# Substitutions in a minibinder against a bacterial 8-oxo-dGTP diphosphatase

Target, bacterial 8-oxo-dGTP diphosphatase: MKQIEVVAAIIRKDDKVFATQRGYGEWKDWWEFPGGKVEPGETPEAALKREIREELSTEISVDTFVCTVDYDYPKFHLTMHCYYCSLLDEALHLNEHEAARWLTLEQLDSVDWLPADLVVVEDIKKGE

Starting binder: EVERLLEEIFRRLESDPDLRPLVDEETLRAIVRLIRRRLRGRPGRRIFRIPVKGGYYLHIVVRLNAGGEWSLEDVYRVPRRRRAQ

Predicted complex (target, then binder):
């Protein structure tokens, strides 16, 4: 089974987290924490900063490791490393995503999360 | 180490009336396979998600402490929804 390693930024501000809606591809219209694949030779932190620059045109600090999610999709295994992050530049631009929202804990169920991201969402809700 | 964690997971599954009906032999084999192949990495929390019958996912939360010991933190079910909720 093919293996894909990704990183996800749980960007926090004022007790809210930043969620983005995919604008294209198989999972178009589904919601995720922004991020992407780790490239060969790249640390997870470097990958996360690179992906956020590409997707949102901003800078983040990578603050705290939250968890690693292991999930089997039909065609591949996903390993997703999730980090709490903070914005260093508050100017955000959606370069690839069709929408974004800042969600409180109570609002996490207001969007349709991708299966792997939902694992993290449920973990956040359970741990409070 | 792995064997102890698997025993604890199975004990938790058998003792929980909300989880026990959701688990069959195929699920148990999937848990063993996933844990043996993927129980690696850095200290901290690791979450395994396994589809199970009855319209649920099973989430298995484990923690690797700095000393290299794995422990079971939680096992719970989550409804499978068409829109991933």

All structures and changes in binding described here come from calculation, not experiment.

## L34M

L34M, in the binder's second helix, is predicted to leave binding about the same. Leucine only grazes target D72 and H77, while the more flexible methionine rests against D72. Elsewhere, binder R83 loses its packing and salt bridge with target D112. The exchange brings no net benefit, and the starting sequence remains the best design so far.

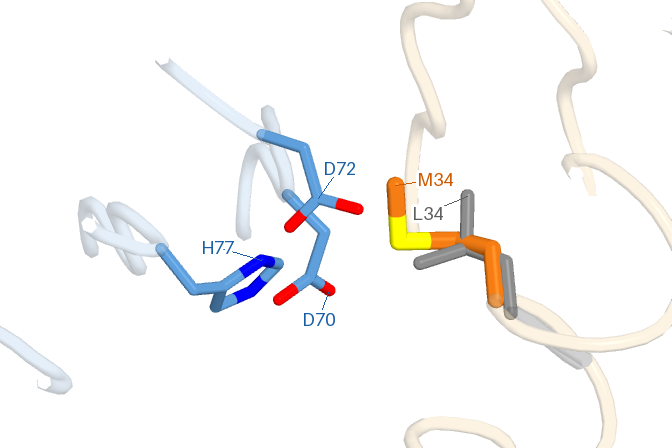
L34M near target D70, D72 and H77, with the old side chain in gray, the new one in orange and target residues in blue. Each close-up shows one of several predicted models, with close polar atoms joined by dashes; the text counts only contacts that most of the models share.

## R83K

The calculation is indifferent to R83K, in the binder's C-terminal loop. Arginine lies against target W30 and D112 and forms a salt bridge with the latter. Lysine keeps the charge but only brushes D112, which suggests that the arginine's contacts contribute little. R83 stays.

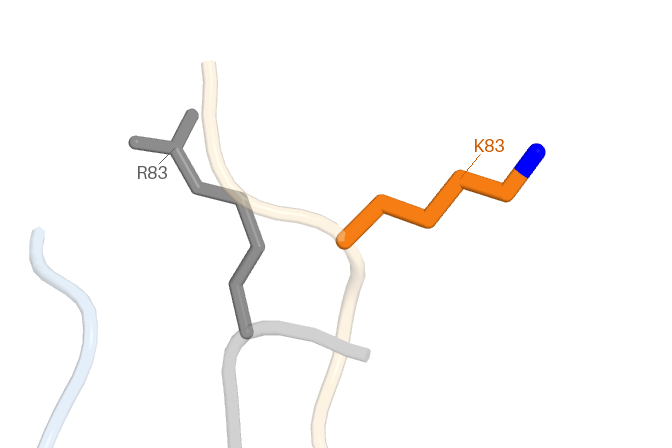
R83K, with the old binder laid onto the new pose and no target residue close enough to be drawn.

## A84I

At the next loop position, A84I produces no appreciable change in predicted binding. Alanine makes marginal contact with target W30. A larger hydrophobic group could in principle cover more of that ring, but the variant's placement is too uncertain to assign contacts. It is not carried forward.

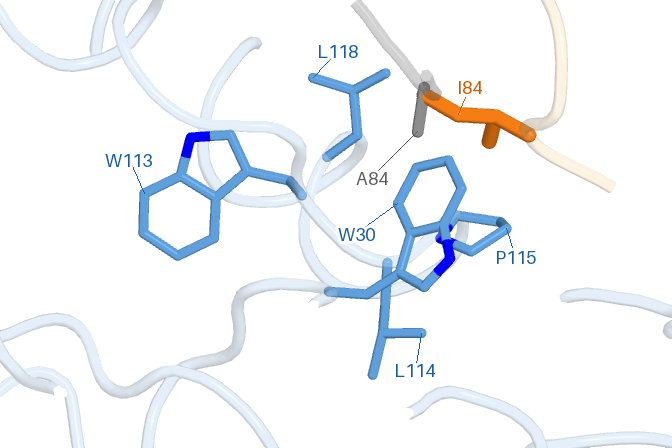
A84I with target W30, W113, L114, P115 and L118.

## V2I

V2I, at the start of the binder's first helix, is neutral in the calculation. Neither valine nor isoleucine touches the target consistently. Far along the chain, binder R81 gains a salt bridge with target D112 as R83 stops packing against it, which may reflect a mobile tail more than an effect of the added carbon. V2 is retained.

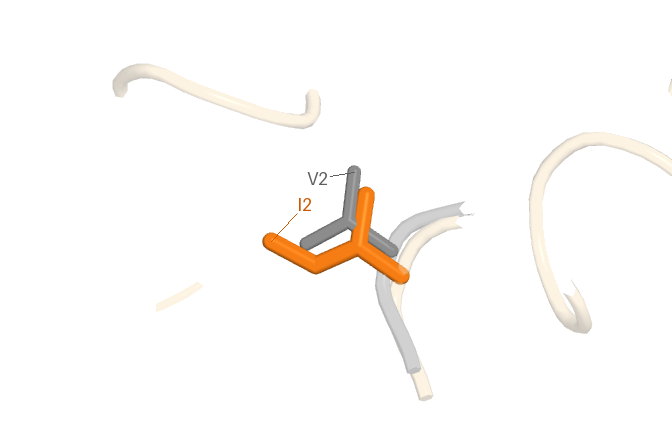
V2I, with no target residue close enough to be drawn.

## A84S

Predicted binding is essentially unchanged by A84S. The small polar serine trades alanine's glancing contact with target W30 for an equally faint one with D112, and binder R45 picks up packing against target C67. With both isoleucine and serine tolerated, this loop position appears to matter little, and alanine is kept.

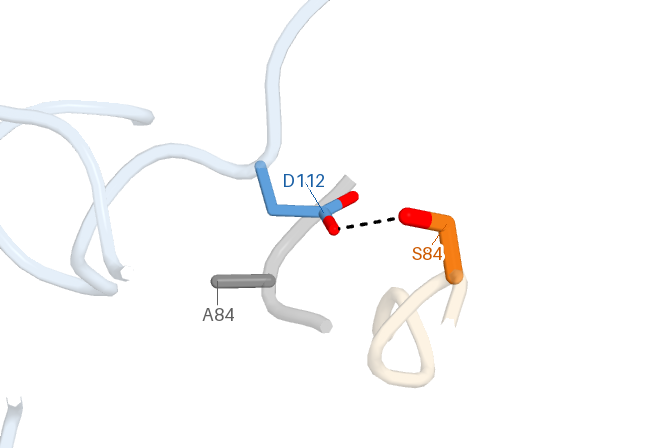
A84S near target D112, with the old binder laid onto the new pose.

## R38M

R38M, in the binder's second helix, is predicted to weaken binding. Arginine hydrogen-bonds to target Q3 and H77 and also lies against the H77 ring. Methionine is long and flexible but lacks the flat, hydrogen-bonding guanidinium group, a plausible disadvantage on this polar patch. The variant has no reliable modelled placement, so that explanation is tentative. The substitution is dropped.

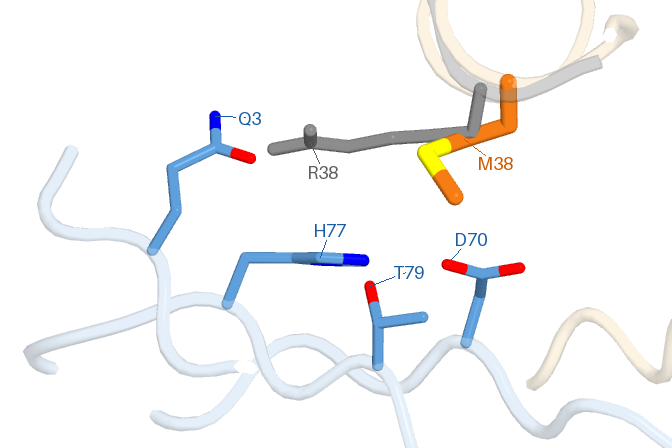
R38M with target Q3, D70, H77 and T79, the variant laid onto the earlier design's pose.

## Y57T

The calculation disfavors Y57T, in the binder's second strand. Tyrosine only skims target Y71, and the threonine variant cannot be positioned with confidence. So faint a contact does not explain the loss, although the large ring might support the binder's own structure or shield the edge of the interface. Y57 remains.

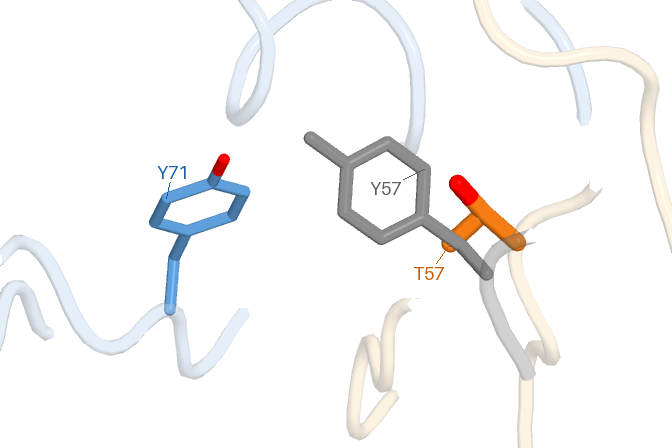
Y57T beside target Y71.

## I47Y

I47Y, in the binder's first strand, is predicted to weaken binding. The backbone of I47 hydrogen-bonds to target T68 and D70, pairing the binder's strand with the target's, while the residue packs against C67 and against V119 and D123 of a target helix. The variant's binding geometry is uncertain. Tyrosine is probably too bulky for the space between strand and helix, and isoleucine is retained.

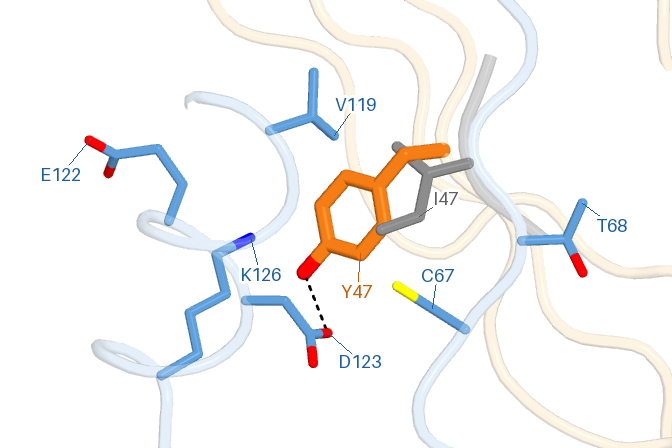
I47Y among target C67, T68, V119, E122, D123 and K126.

## R83Q

Removing a charge from the binder's tail with R83Q has little effect on predicted binding. Glutamine still lies against target W30 but gives up the packing and salt bridge with D112. Together with R83K, this suggests that the ion pair is dispensable, perhaps because water competes well for exposed charges. The starting sequence is still the best design so far.

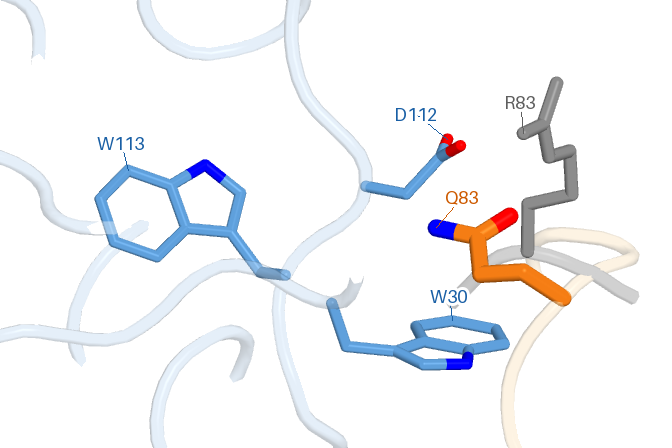
R83Q with target W30, D112 and W113.

## R46S

R46S, in the binder's first strand, is neither favored nor disfavored by the calculation. Arginine packs against target T68 and forms a salt bridge with D70, whereas the short serine hardly reaches T68. Binder R83 also ceases to pack against target D112. The salt bridge at position 46 seems unnecessary in this background, but serine offers no gain and is not adopted.

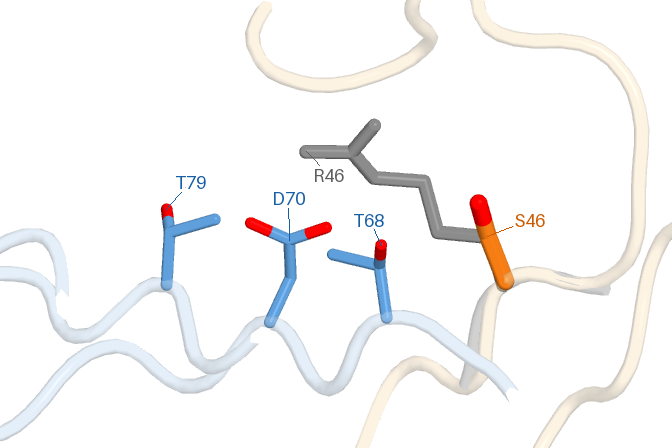
R46S with target T68, D70 and T79.

## R45F

Binding is predicted to weaken with R45F, also in the binder's first strand. R45 joins the strand pairing through a backbone hydrogen bond with target T68, and its side chain forms a salt bridge with D123. Phenylalanine could keep the backbone bond but has no charge to offer the aspartate. Either the lost ion pair or the rigid ring may be responsible, as the variant yields no dependable model of the complex. R45 is kept.

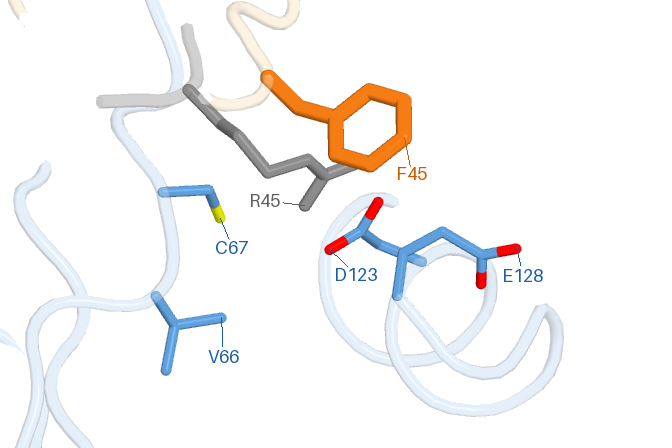
R45F with target V66, C67, D123 and E128.

## P51N

P51N, farther along the binder's first strand, is predicted to strengthen binding greatly. Proline has no persistent contact with the target, whereas asparagine both hydrogen-bonds to target Y71 and packs against it. Binder R45 also gains packing against target C67. The small polar side chain appears well matched to tyrosine, and removing proline's ring may also relax the strand, though the two effects cannot be separated. This variant becomes the best design so far.

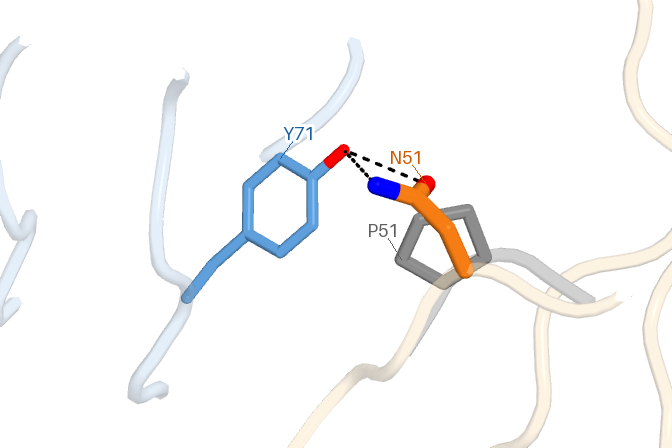
P51N beside target Y71.

## R46K

Added to the P51N design, R46K leaves predicted binding about where it was. Lysine preserves the packing against target T68 and the salt bridge with D70, and it also packs against D70. The two long, positive side chains appear interchangeable here, and the substitution is not taken up.

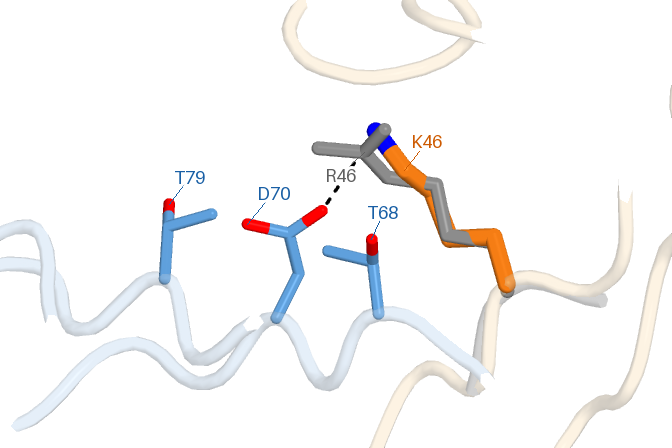
R46K with target T68, D70 and T79.

## H59F

The calculation strongly disfavors H59F, in the binder's second strand. Histidine rests against target V119, and phenylalanine contacts both V119 and E122. However, binder N51 loses its hydrogen bond and packing with target Y71. The larger, nonpolar ring may shift the binder's sheet enough to undo those contacts, and it is a poor partner for a glutamate. P51N alone remains the best design so far.

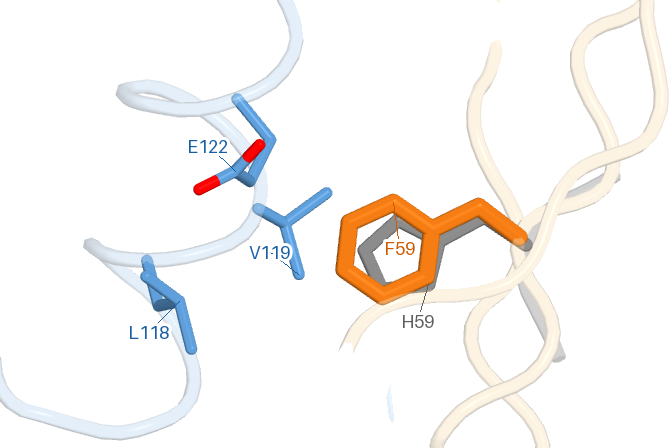
H59F with target L118, V119 and E122.

## R49I

R49I, in the binder's first strand, is predicted to strengthen binding by a large margin. Arginine packs against target Y71, P115 and V119 and hydrogen-bonds to the P115 backbone. Isoleucine gives up P115 but contacts V69, Y71, A116 and V119, keeping the backbone hydrogen bond with D70. This largely nonpolar pocket probably suits a compact, branched hydrocarbon better than a long, charged chain.

Other binder residues adjust: Y57 now packs against target P115 and L118, R38 packs against D70, and I47 loses contact with D123. P51N/R49I becomes the best design so far.

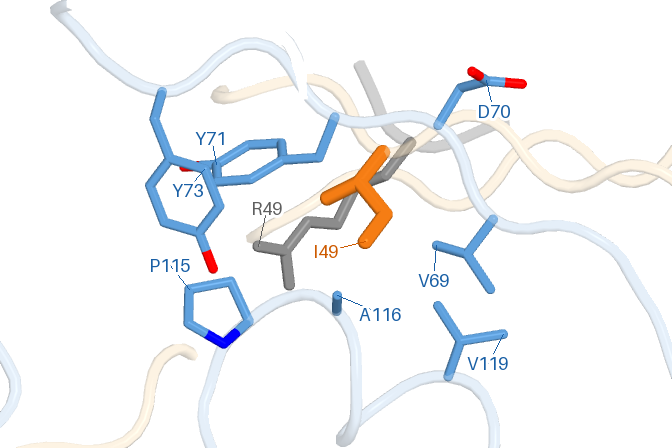
R49I among target V69, D70, Y71, Y73, P115, A116 and V119.

## R46K again

Added to P51N/R49I, R46K is favored by the calculation. Lysine packs against target T68 and forms a salt bridge with D70, just as arginine does, so the contacts do not explain the gain. Because the same substitution was neutral before R49I, its benefit may depend on the background. It is carried forward into the best design so far.

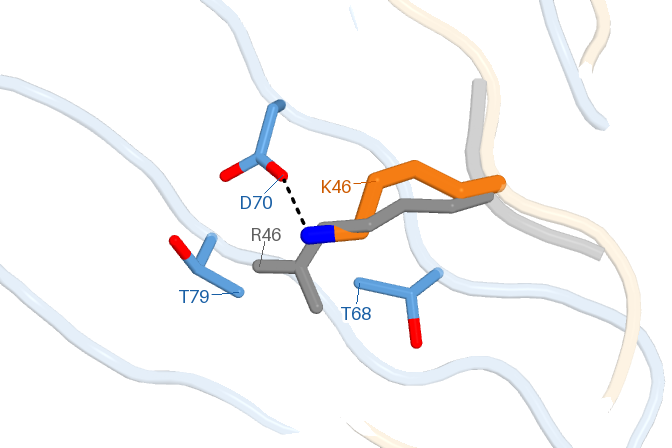
R46K in the P51N/R49I background, with target T68, D70 and T79.

## R38Y

R38Y makes no appreciable difference to predicted binding. Tyrosine keeps the arginine's packing against target D70 and H77 but loses the hydrogen bonds to Q3 and H77, while binder R40 takes up a hydrogen bond to Q3. That compensation, or the flat ring, may explain why tyrosine is tolerated where methionine was not, although the backgrounds differ. R38 is retained.

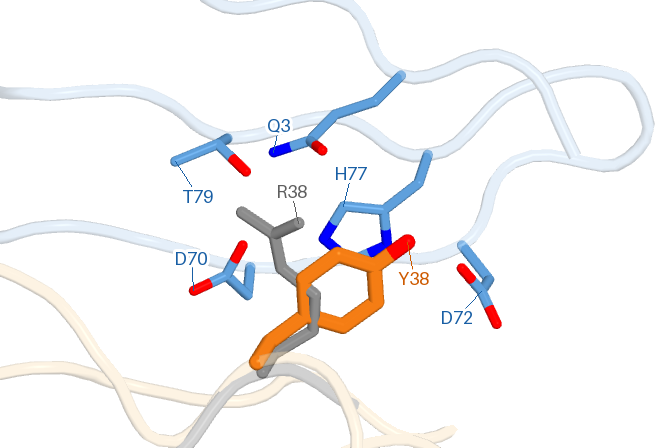
R38Y with target Q3, D70, D72, H77 and T79.

## Final design

The best design overall carries R46K/R49I/P51N. It is predicted to bind far more strongly than the starting design, and its interface is modelled with confidence.

Final binder: EVERLLEEIFRRLESDPDLRPLVDEETLRAIVRLIRRRLRGRPGRKIFIINVKGGYYLHIVVRLNAGGEWSLEDVYRVPRRRRAQ

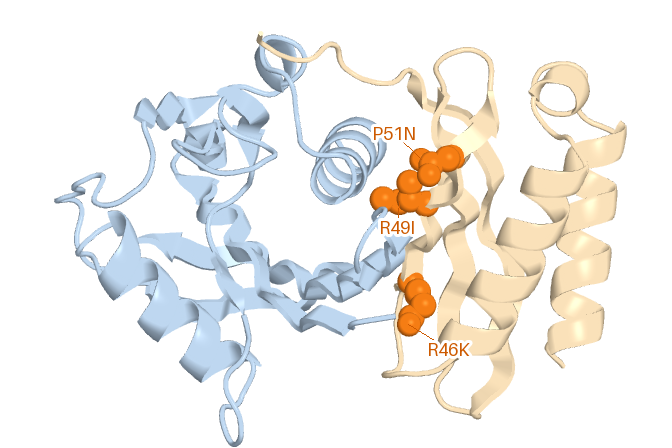
The final complex, with the target in pale blue, the binder in pale orange and the side chains that differ from the start as orange spheres.

## What the predictions favor against this target

The predictions favor a binder strand that pairs with the target's, through backbone hydrogen bonds from binder positions 45, 47 and 49 to target T68 and D70. Isoleucine suits positions 47 and 49, covering target C67, V69, Y71, A116 and V119. Asparagine at 51 adds a polar contact with target Y71. The largest predicted gains come from positions 49 and 51.

Around this core, the calculation favors arginine at 45, opposite target D123, and lysine at 46, opposite D70, though the latter preference depends on context. Position 38 accepts a flat, polar side chain, arginine or tyrosine, against target H77. Tyrosine at 57 and histidine at 59 cover the target helix around P115, L118 and V119. Other modelled contacts, such as binder R42 with target Y83 and binder D74 with target K126, remain untested.

The substitutions to avoid are tyrosine at 47, phenylalanine at 45 or 59, threonine at 57 and methionine at 38. Those tried at binder positions 2, 34, 83 and 84 make little predicted difference, even when a salt bridge is lost. Overall, the predictions reward a close fit along the paired strand more than extra bulk or charged contacts in the tail.